Biochemist: How does this 84-residue minibinder sit on its target, a signal transduction protein or perhaps one domain of it?

Target: MGVDNTPVEKLMSTDLLTVTPDTDISEAAAILLDEGVGSLIVLDTEENLAGVLTSTDFVAVVSGDHSSYSGTVRDHMTQNVLTVPSTATLHDVAVKMIREDVQHLPVASNKNEIVGMVSATDLTAQLTYMGSSGTD

Starting binder: MSLADLLLEALVRYYEREIRDYRAVRAAAESNAEGGAAARRLEEAYERKLRRRIRRLRRGRRKTRNPETRDTYRTLANEFMPAL

In silico complex, binder last:
Amino acid sequence: MGVDNTPVEKLMSTDLLTVTPDTDISEAAAILLDEGVGSLIVLDTEENLAGVLTSTDFVAVVSGDHSSYSGTVRDHMTQNVLTVPSTATLHDVAVKMIREDVQHLPVASNKNEIVGMVSATDLTAQLTYMGSSGTD
Amino acid sequence: MSLADLLLEALVRYYEREIRDYRAVRAAAESNAEGGAAARRLEEAYERKLRRRIRRLRRGRRKTRNPETRDTYRTLANEFMPAL
């Protein structure tokens, strides 16, 4: 059909960067800086989704009284993480990002494994070409 | 609301969050001059990210024929320039 039926699995990032809840927040910061990513997926030792750590969460860490990054990912991560299934459409993803005011969504398989991450910027390629029908 | 409208709104919210986060990191780095290399590296990483966003917006603006998308890309790129 059209672009609005495109499943998120065709656009998502599959090279996931993960940490555990017990990872030092300073180590998580180093991963963000060195890899240039906007978010990290937090998996427990059984590889279940425990949380997400985003650049917004990290702003709170650097703004504290201490210049040291104390604590662990568990102390700073977002719990109750919203996800989308791999079959979700771009429409579904955009609606959820807007409704829930989130900019990154982990993508879960039908077995509840996290298989990817989608961000609002992943949607940009679709925007660029959407005016092409008939005139572009 | 069309799919294009939804995608544009999601993209606008994303970029506004990115600008807000960068400003907060910069302010923290200025307040924590004694915080040293880690705060400075974080600020530099955010600046590199914003510069990539501007380049992507400009490329997309040149490629798209949709007027609303083109105007949105232009507006967003203009919002990022003062942040840098």
């Amino acid at each position: 059909m059209g672009v609005d039926n495109t499943p998120v699995e065709k656009l998502m990032s599959t090279d996931l960067l993960t940490v555990t809840p017990d990872t030092d927040i300073s180590e998580a910061a180093a991963i963000l800086l060195d890899e240039g990513v906007g978010s990290l997926i937090v998996l427990d030792t059984e590889e279940n989704l425990a949380g997400v750590l985003t650049s917004t969460d990290f702003v709170a860490v650097v703004s504290g009284d201490h210049s040291s990054y104390s604590g662990t990912v568990r102390d700073h991560m977002t719990q109750n993480v919203l996800t989308v299934p791999s079959t979700a459409t771009l429409h579904d993803v955009a609606v959820k990002m807007i409704r829930e005011d989130v900019q990154h969504l982990p993508v879960a398989s039908n077995k509840n494994e996290i298989v990817g991450m989608v961000s609002a910027t992943d949607l940009t390629a679709q925007l660029t070409y959407m005016g092409s029908s008939g005139t572009d | 609301m069309s799919l294009a409208d939804l995608l544009l709104e999601a993209l606008v919210r994303y970029y506004e969050r990115e600008i807000r986060d960068y400003r907060a990191v910069r302010a923290a780095a200025e307040s924590n001059a004694e915080g040293g290399a880690a705060a400075r590296r974080l600020e530099e990483a955010y600046e590199r990210k914003l510069r990539r966003r501007i380049r992507r917006l400009r490329r997309g603006r040149r490629k798209t024929r949709n007027p609303e998308t083109r105007d949105t890309y232009r507006t967003l790129a203009n919002e990022f320039m003062p942040a840098l």

Structural biologist: Binder helix 1 runs across target residues including I98, L127 and T56. Helix 2 reaches target V62 and S55, and helix 3 meets target L127 and T128. All structures and outcomes here are computed predictions, untested by experiment.

Biochemist: Should Y to F at position 46 of the binder be avoided?

Structural biologist: Not necessarily; it's predicted to be neutral. This helix 2 residue loses its hydroxyl and its hydrogen bonds to target S55, but the ring still rests there. The starting design remains the current lead.

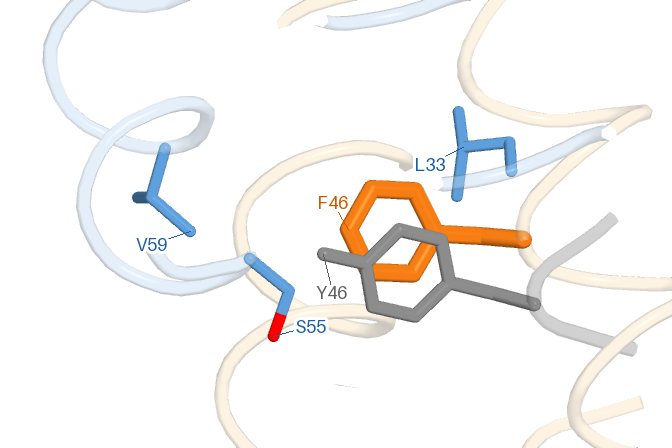
Y to F at position 46 near target S55, with the old side chain gray, the new one orange and target residues blue. Each close-up shows one of several predicted models, with close polar atoms joined by dashes; the text counts only contacts that most of the models share.

Biochemist: With L to M at position 11, would the binder hold on more firmly?

Structural biologist: No, about as firmly in the prediction. This helix 1 side chain stays hydrophobic and trades target T121 for T124 and L127, apparently an even exchange.

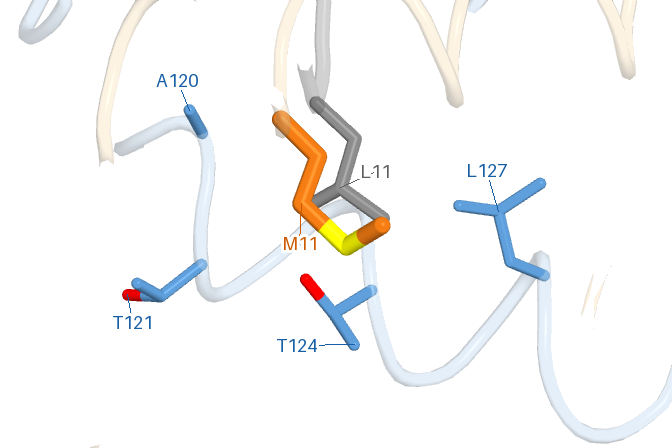
L to M at position 11 near target T121, T124 and L127.

Biochemist: Does binding survive T to V at position 64 intact?

Structural biologist: Yes, predicted binding is intact. This loop residue keeps its size and its contact with target T128, so the lost hydrogen bond to that backbone seems dispensable.

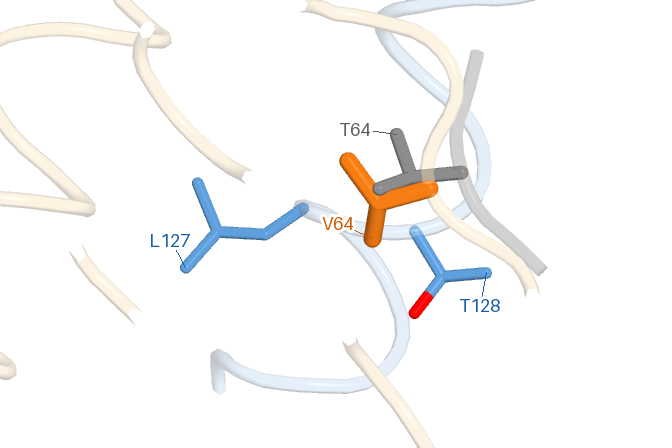
T to V at position 64 near target L127 and T128.

Biochemist: Tell me whether D to A at position 21 improves affinity.

Structural biologist: No, computed affinity is steady. On helix 1, D21 hydrogen-bonds to target S55 and T56, whereas alanine only grazes T56 and V59. Those bonds may do little more than replace bonds to water.

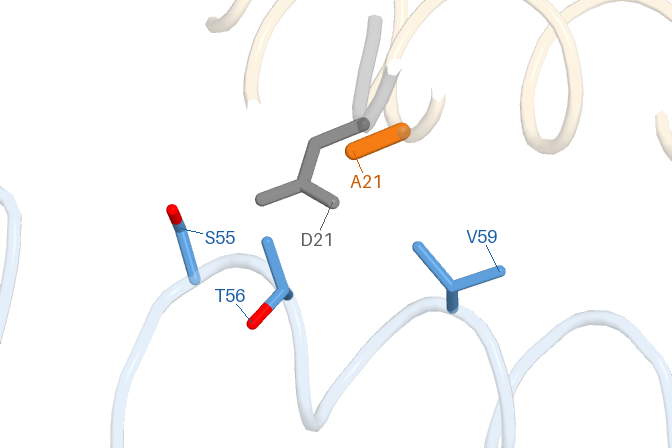
D to A at position 21 near target S55, T56 and V59.

Biochemist: Should L to K at position 3 with Y to L at position 14 be avoided?

Structural biologist: Yes, predicted binding drops. On helix 1, L3 lies against target V3, D4, H91 and M130, and Y14 against target Q103, H104, A120 and T121. The variant has no reliable placement; the added charge or the missing ring could be responsible.

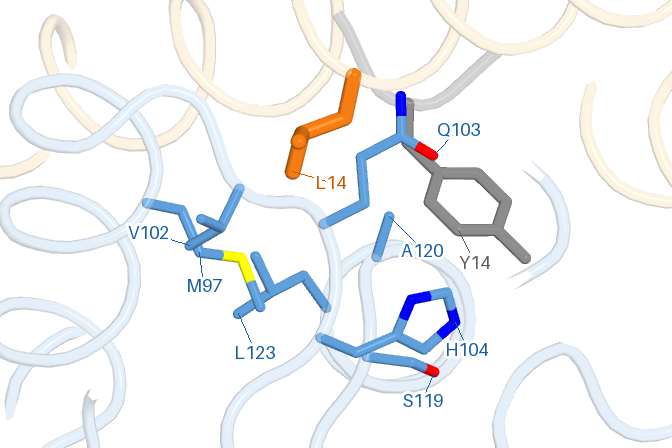
Y to L at position 14 near target Q103, H104 and A120.

Biochemist: Would N to S at position 32 with Y to R at position 73 give a firmer hold?

Structural biologist: No, the modelled hold is weaker, and the pose uncertain. Binder loop residue N32 has no steady contact, but Y73 on helix 3 touches target L127 and hydrogen-bonds to T124 and T128. I suspect the lost tyrosine, though this round doesn't isolate it.

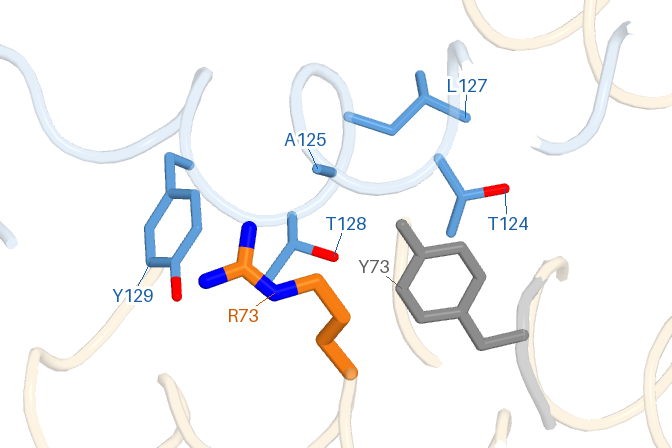
Y to R at position 73, overlaid on the current lead's pose, near target T124, L127 and T128.

Biochemist: Does binding survive A to L at position 38 with Y to D at position 73?

Structural biologist: No, it's predicted to weaken, with no dependable pose. Aspartate may be too short and charged to cover target L127. Alternatively, leucine on helix 2 may crowd target Y69, where alanine fits.

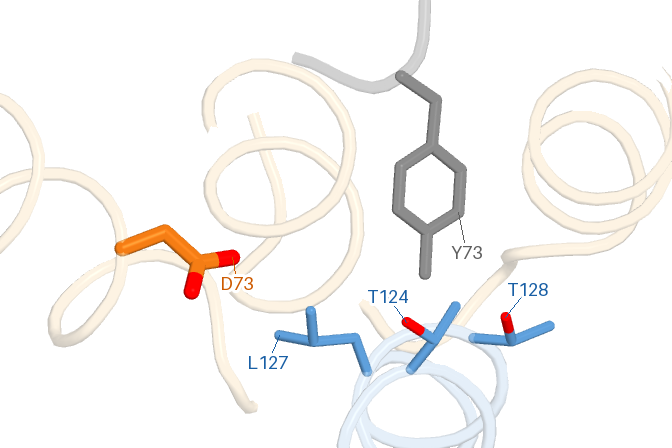
Y to D at position 73, overlaid on the current lead's pose, near target L127 and T128.

Biochemist: Does Y to Q at position 46 improve affinity?

Structural biologist: No, expected affinity is about level. Glutamine only brushes target S55, suggesting that neither tyrosine's ring nor its hydrogen bonds are essential here.

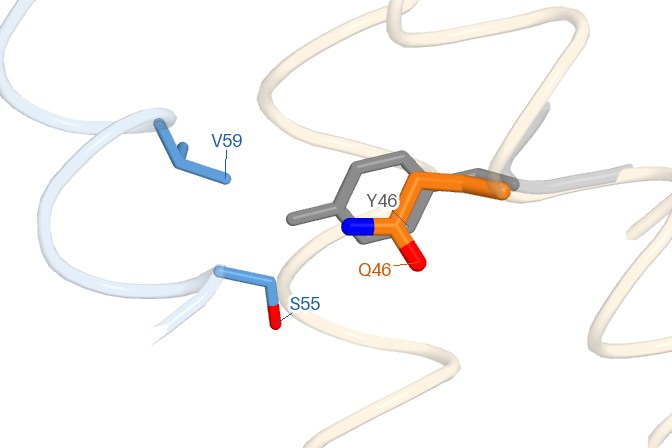
Y to Q at position 46 near target S55 and V59.

Biochemist: Should I avoid A to V at position 4 with R to F at position 41?

Structural biologist: Not necessarily; the prediction is neutral. On helix 1, alanine rests on target M130, while valine merely skims M130 and L127. Position 41, on helix 2, has no steady contact either way. The current lead is still the starting design.

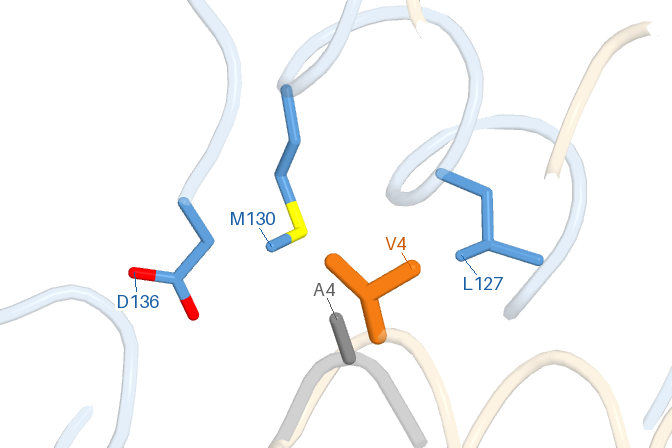
A to V at position 4 near target L127 and M130.

Biochemist: Would D to H at position 21 with G to N at position 35 tighten the grip?

Structural biologist: Yes, the predicted grip is firmer, and this becomes the current lead. Histidine stays against target T56 and V59 without aspartate's hydrogen bonds. In the binder's loop, glycine grazes only target S67, while asparagine lightly touches a wider patch including V62, G64 and H66. Either replacement could be helping.

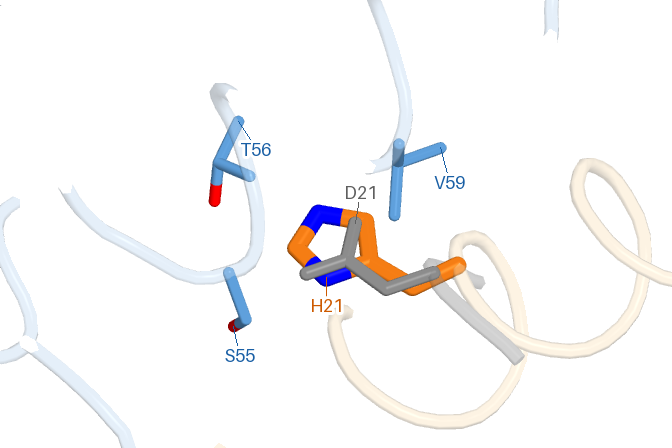
D to H at position 21 near target S55, T56 and V59.

Biochemist: Does binding survive L to N at position 3 with R to V at position 13?

Structural biologist: No, predicted binding weakens sharply. In the current lead, L3 nestles among target V3, L90, H91 and M130, and R13, also on helix 1, lies on target I98. The variant can't be placed reliably, but polar asparagine and short valine could each sacrifice packing.

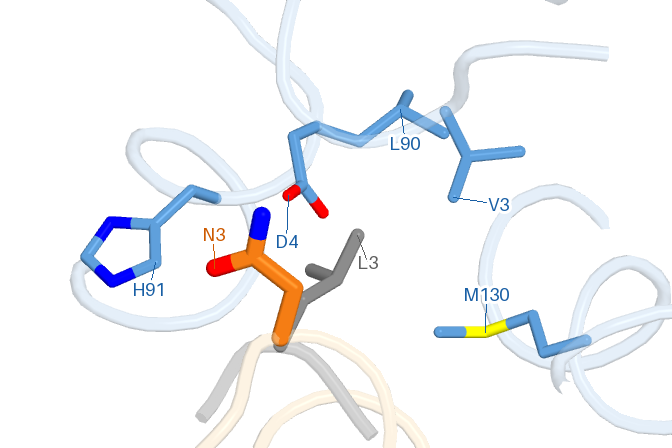
L to N at position 3, overlaid on the current lead's pose, near target V3, H91 and M130.

Biochemist: Tell me whether G to F at position 60 improves affinity.

Structural biologist: No, computed affinity drops steeply. This helix 2 glycine just reaches target T128, so a bulky ring may not fit, though there is no trustworthy pose to confirm that.

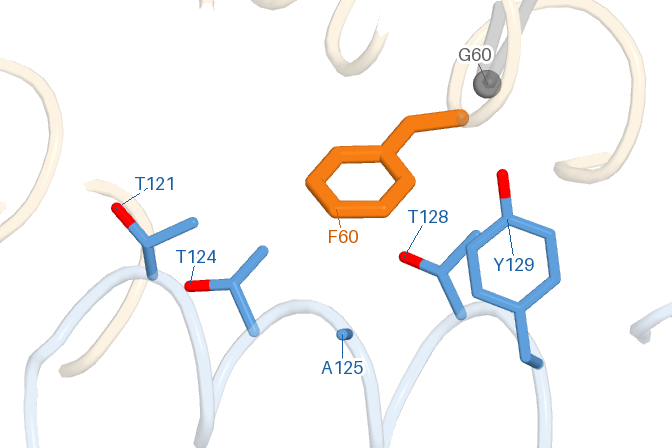
G to F at position 60 near target T124, T128 and Y129.

Biochemist: Should Y to F at position 14 with E to R at position 34 be avoided?

Structural biologist: Yes, predicted binding falls heavily, leaving the pose unsettled. Binder Y14 meets target Q103, A120 and T121, and binder loop residue E34 meets target H66. Removing the hydroxyl, reversing the charge or both might explain it.

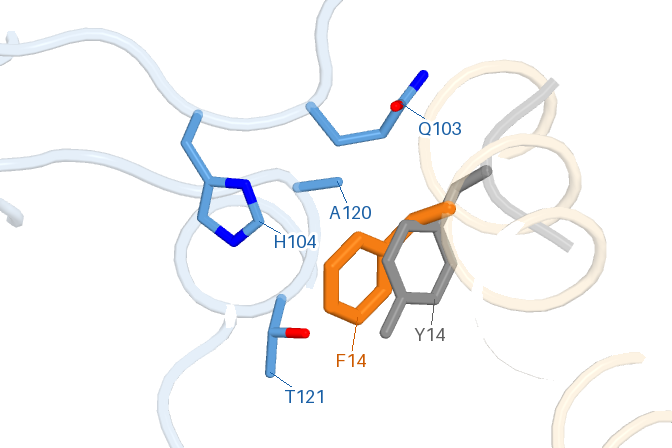
Y to F at position 14 near target Q103, A120 and T121.

Biochemist: With Y to E at position 46 and G to Q at position 60, would it hold more firmly?

Structural biologist: No, far less firmly in the prediction. Binder Y46 hydrogen-bonds to target S55 and binder G60 sits by target T128, but the new contacts are uncertain. Earlier rounds point toward crowding at 60, though a negative charge at 46 could also hurt.

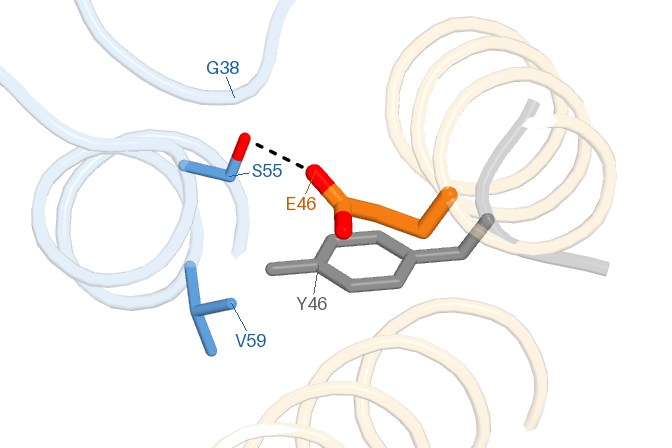
Y to E at position 46 near target S55 and V59.

Biochemist: Does binding survive A to I at position 10 intact?

Structural biologist: Yes, and it's predicted to improve greatly, making this the current lead. On helix 1, alanine contacts only target I98, while isoleucine also reaches A94, M97, A120 and T124. The larger hydrophobic side chain probably fills spare room between two target helices.

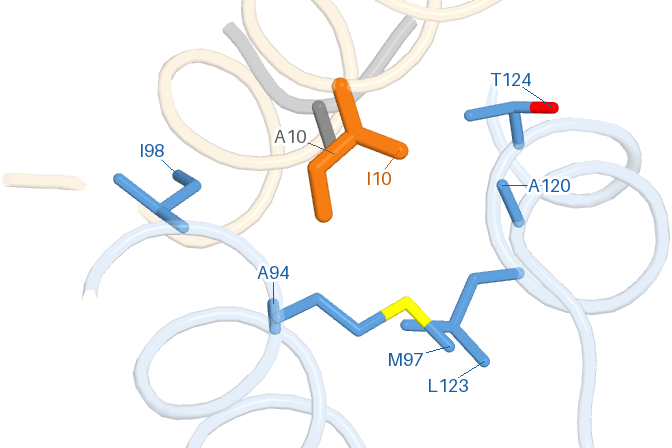
A to I at position 10 near target A94, M97, I98, A120 and T124.

Biochemist: Does A to R at position 4 with H to D at position 21 improve affinity?

Structural biologist: Yes, modelled affinity improves, and both are kept. Arginine's long side chain settles against target M130, which alanine now only grazes. Aspartate regains a hydrogen bond to target T56. Their contributions can't be separated.

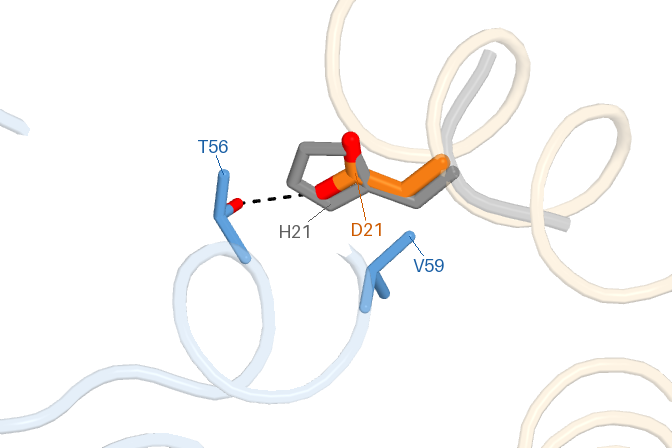
H to D at position 21 near target T56 and V59.

Biochemist: Which design is best overall?

Structural biologist: That one, with far better predicted binding than the start. It carries A to R at position 4, A to I at position 10 and G to N at position 35, with position 21 back to aspartate.

Final binder: MSLRDLLLEILVRYYEREIRDYRAVRAAAESNAENGAAARRLEEAYERKLRRRIRRLRRGRRKTRNPETRDTYRTLANEFMPAL

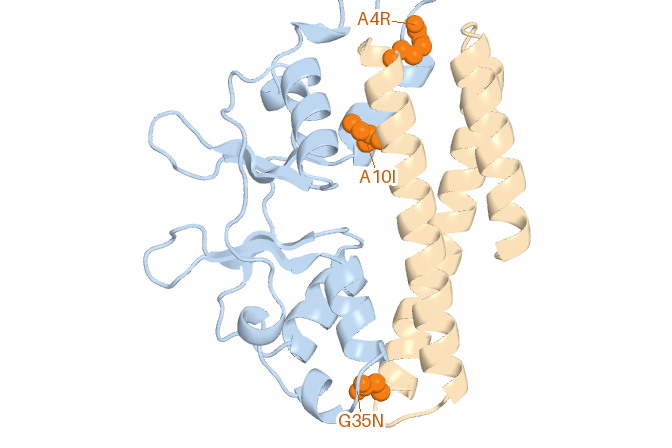
The final complex, with the target pale blue, the binder pale orange and side chains that differ from the start as orange spheres.

Biochemist: What does this target want from a binder?

Structural biologist: The predictions favor a hydrophobic face on binder helix 1: L3 and L6 by target H91, L7, L8 and L11 on target L127, and, most clearly, I10 between target M97, I98 and A120. They also favor keeping binder Y14 and Y73 and adding R4 and N35, although that evidence, as for L3, comes from paired replacements. Binder R13 and R17 supply salt bridges to target D101.

The hydrogen bonds from binder positions 21, 46 and 64 appear individually dispensable. The predictions argue against bulk at position 60 and, less certainly, against polar or charged side chains at 3 and charged ones at 73.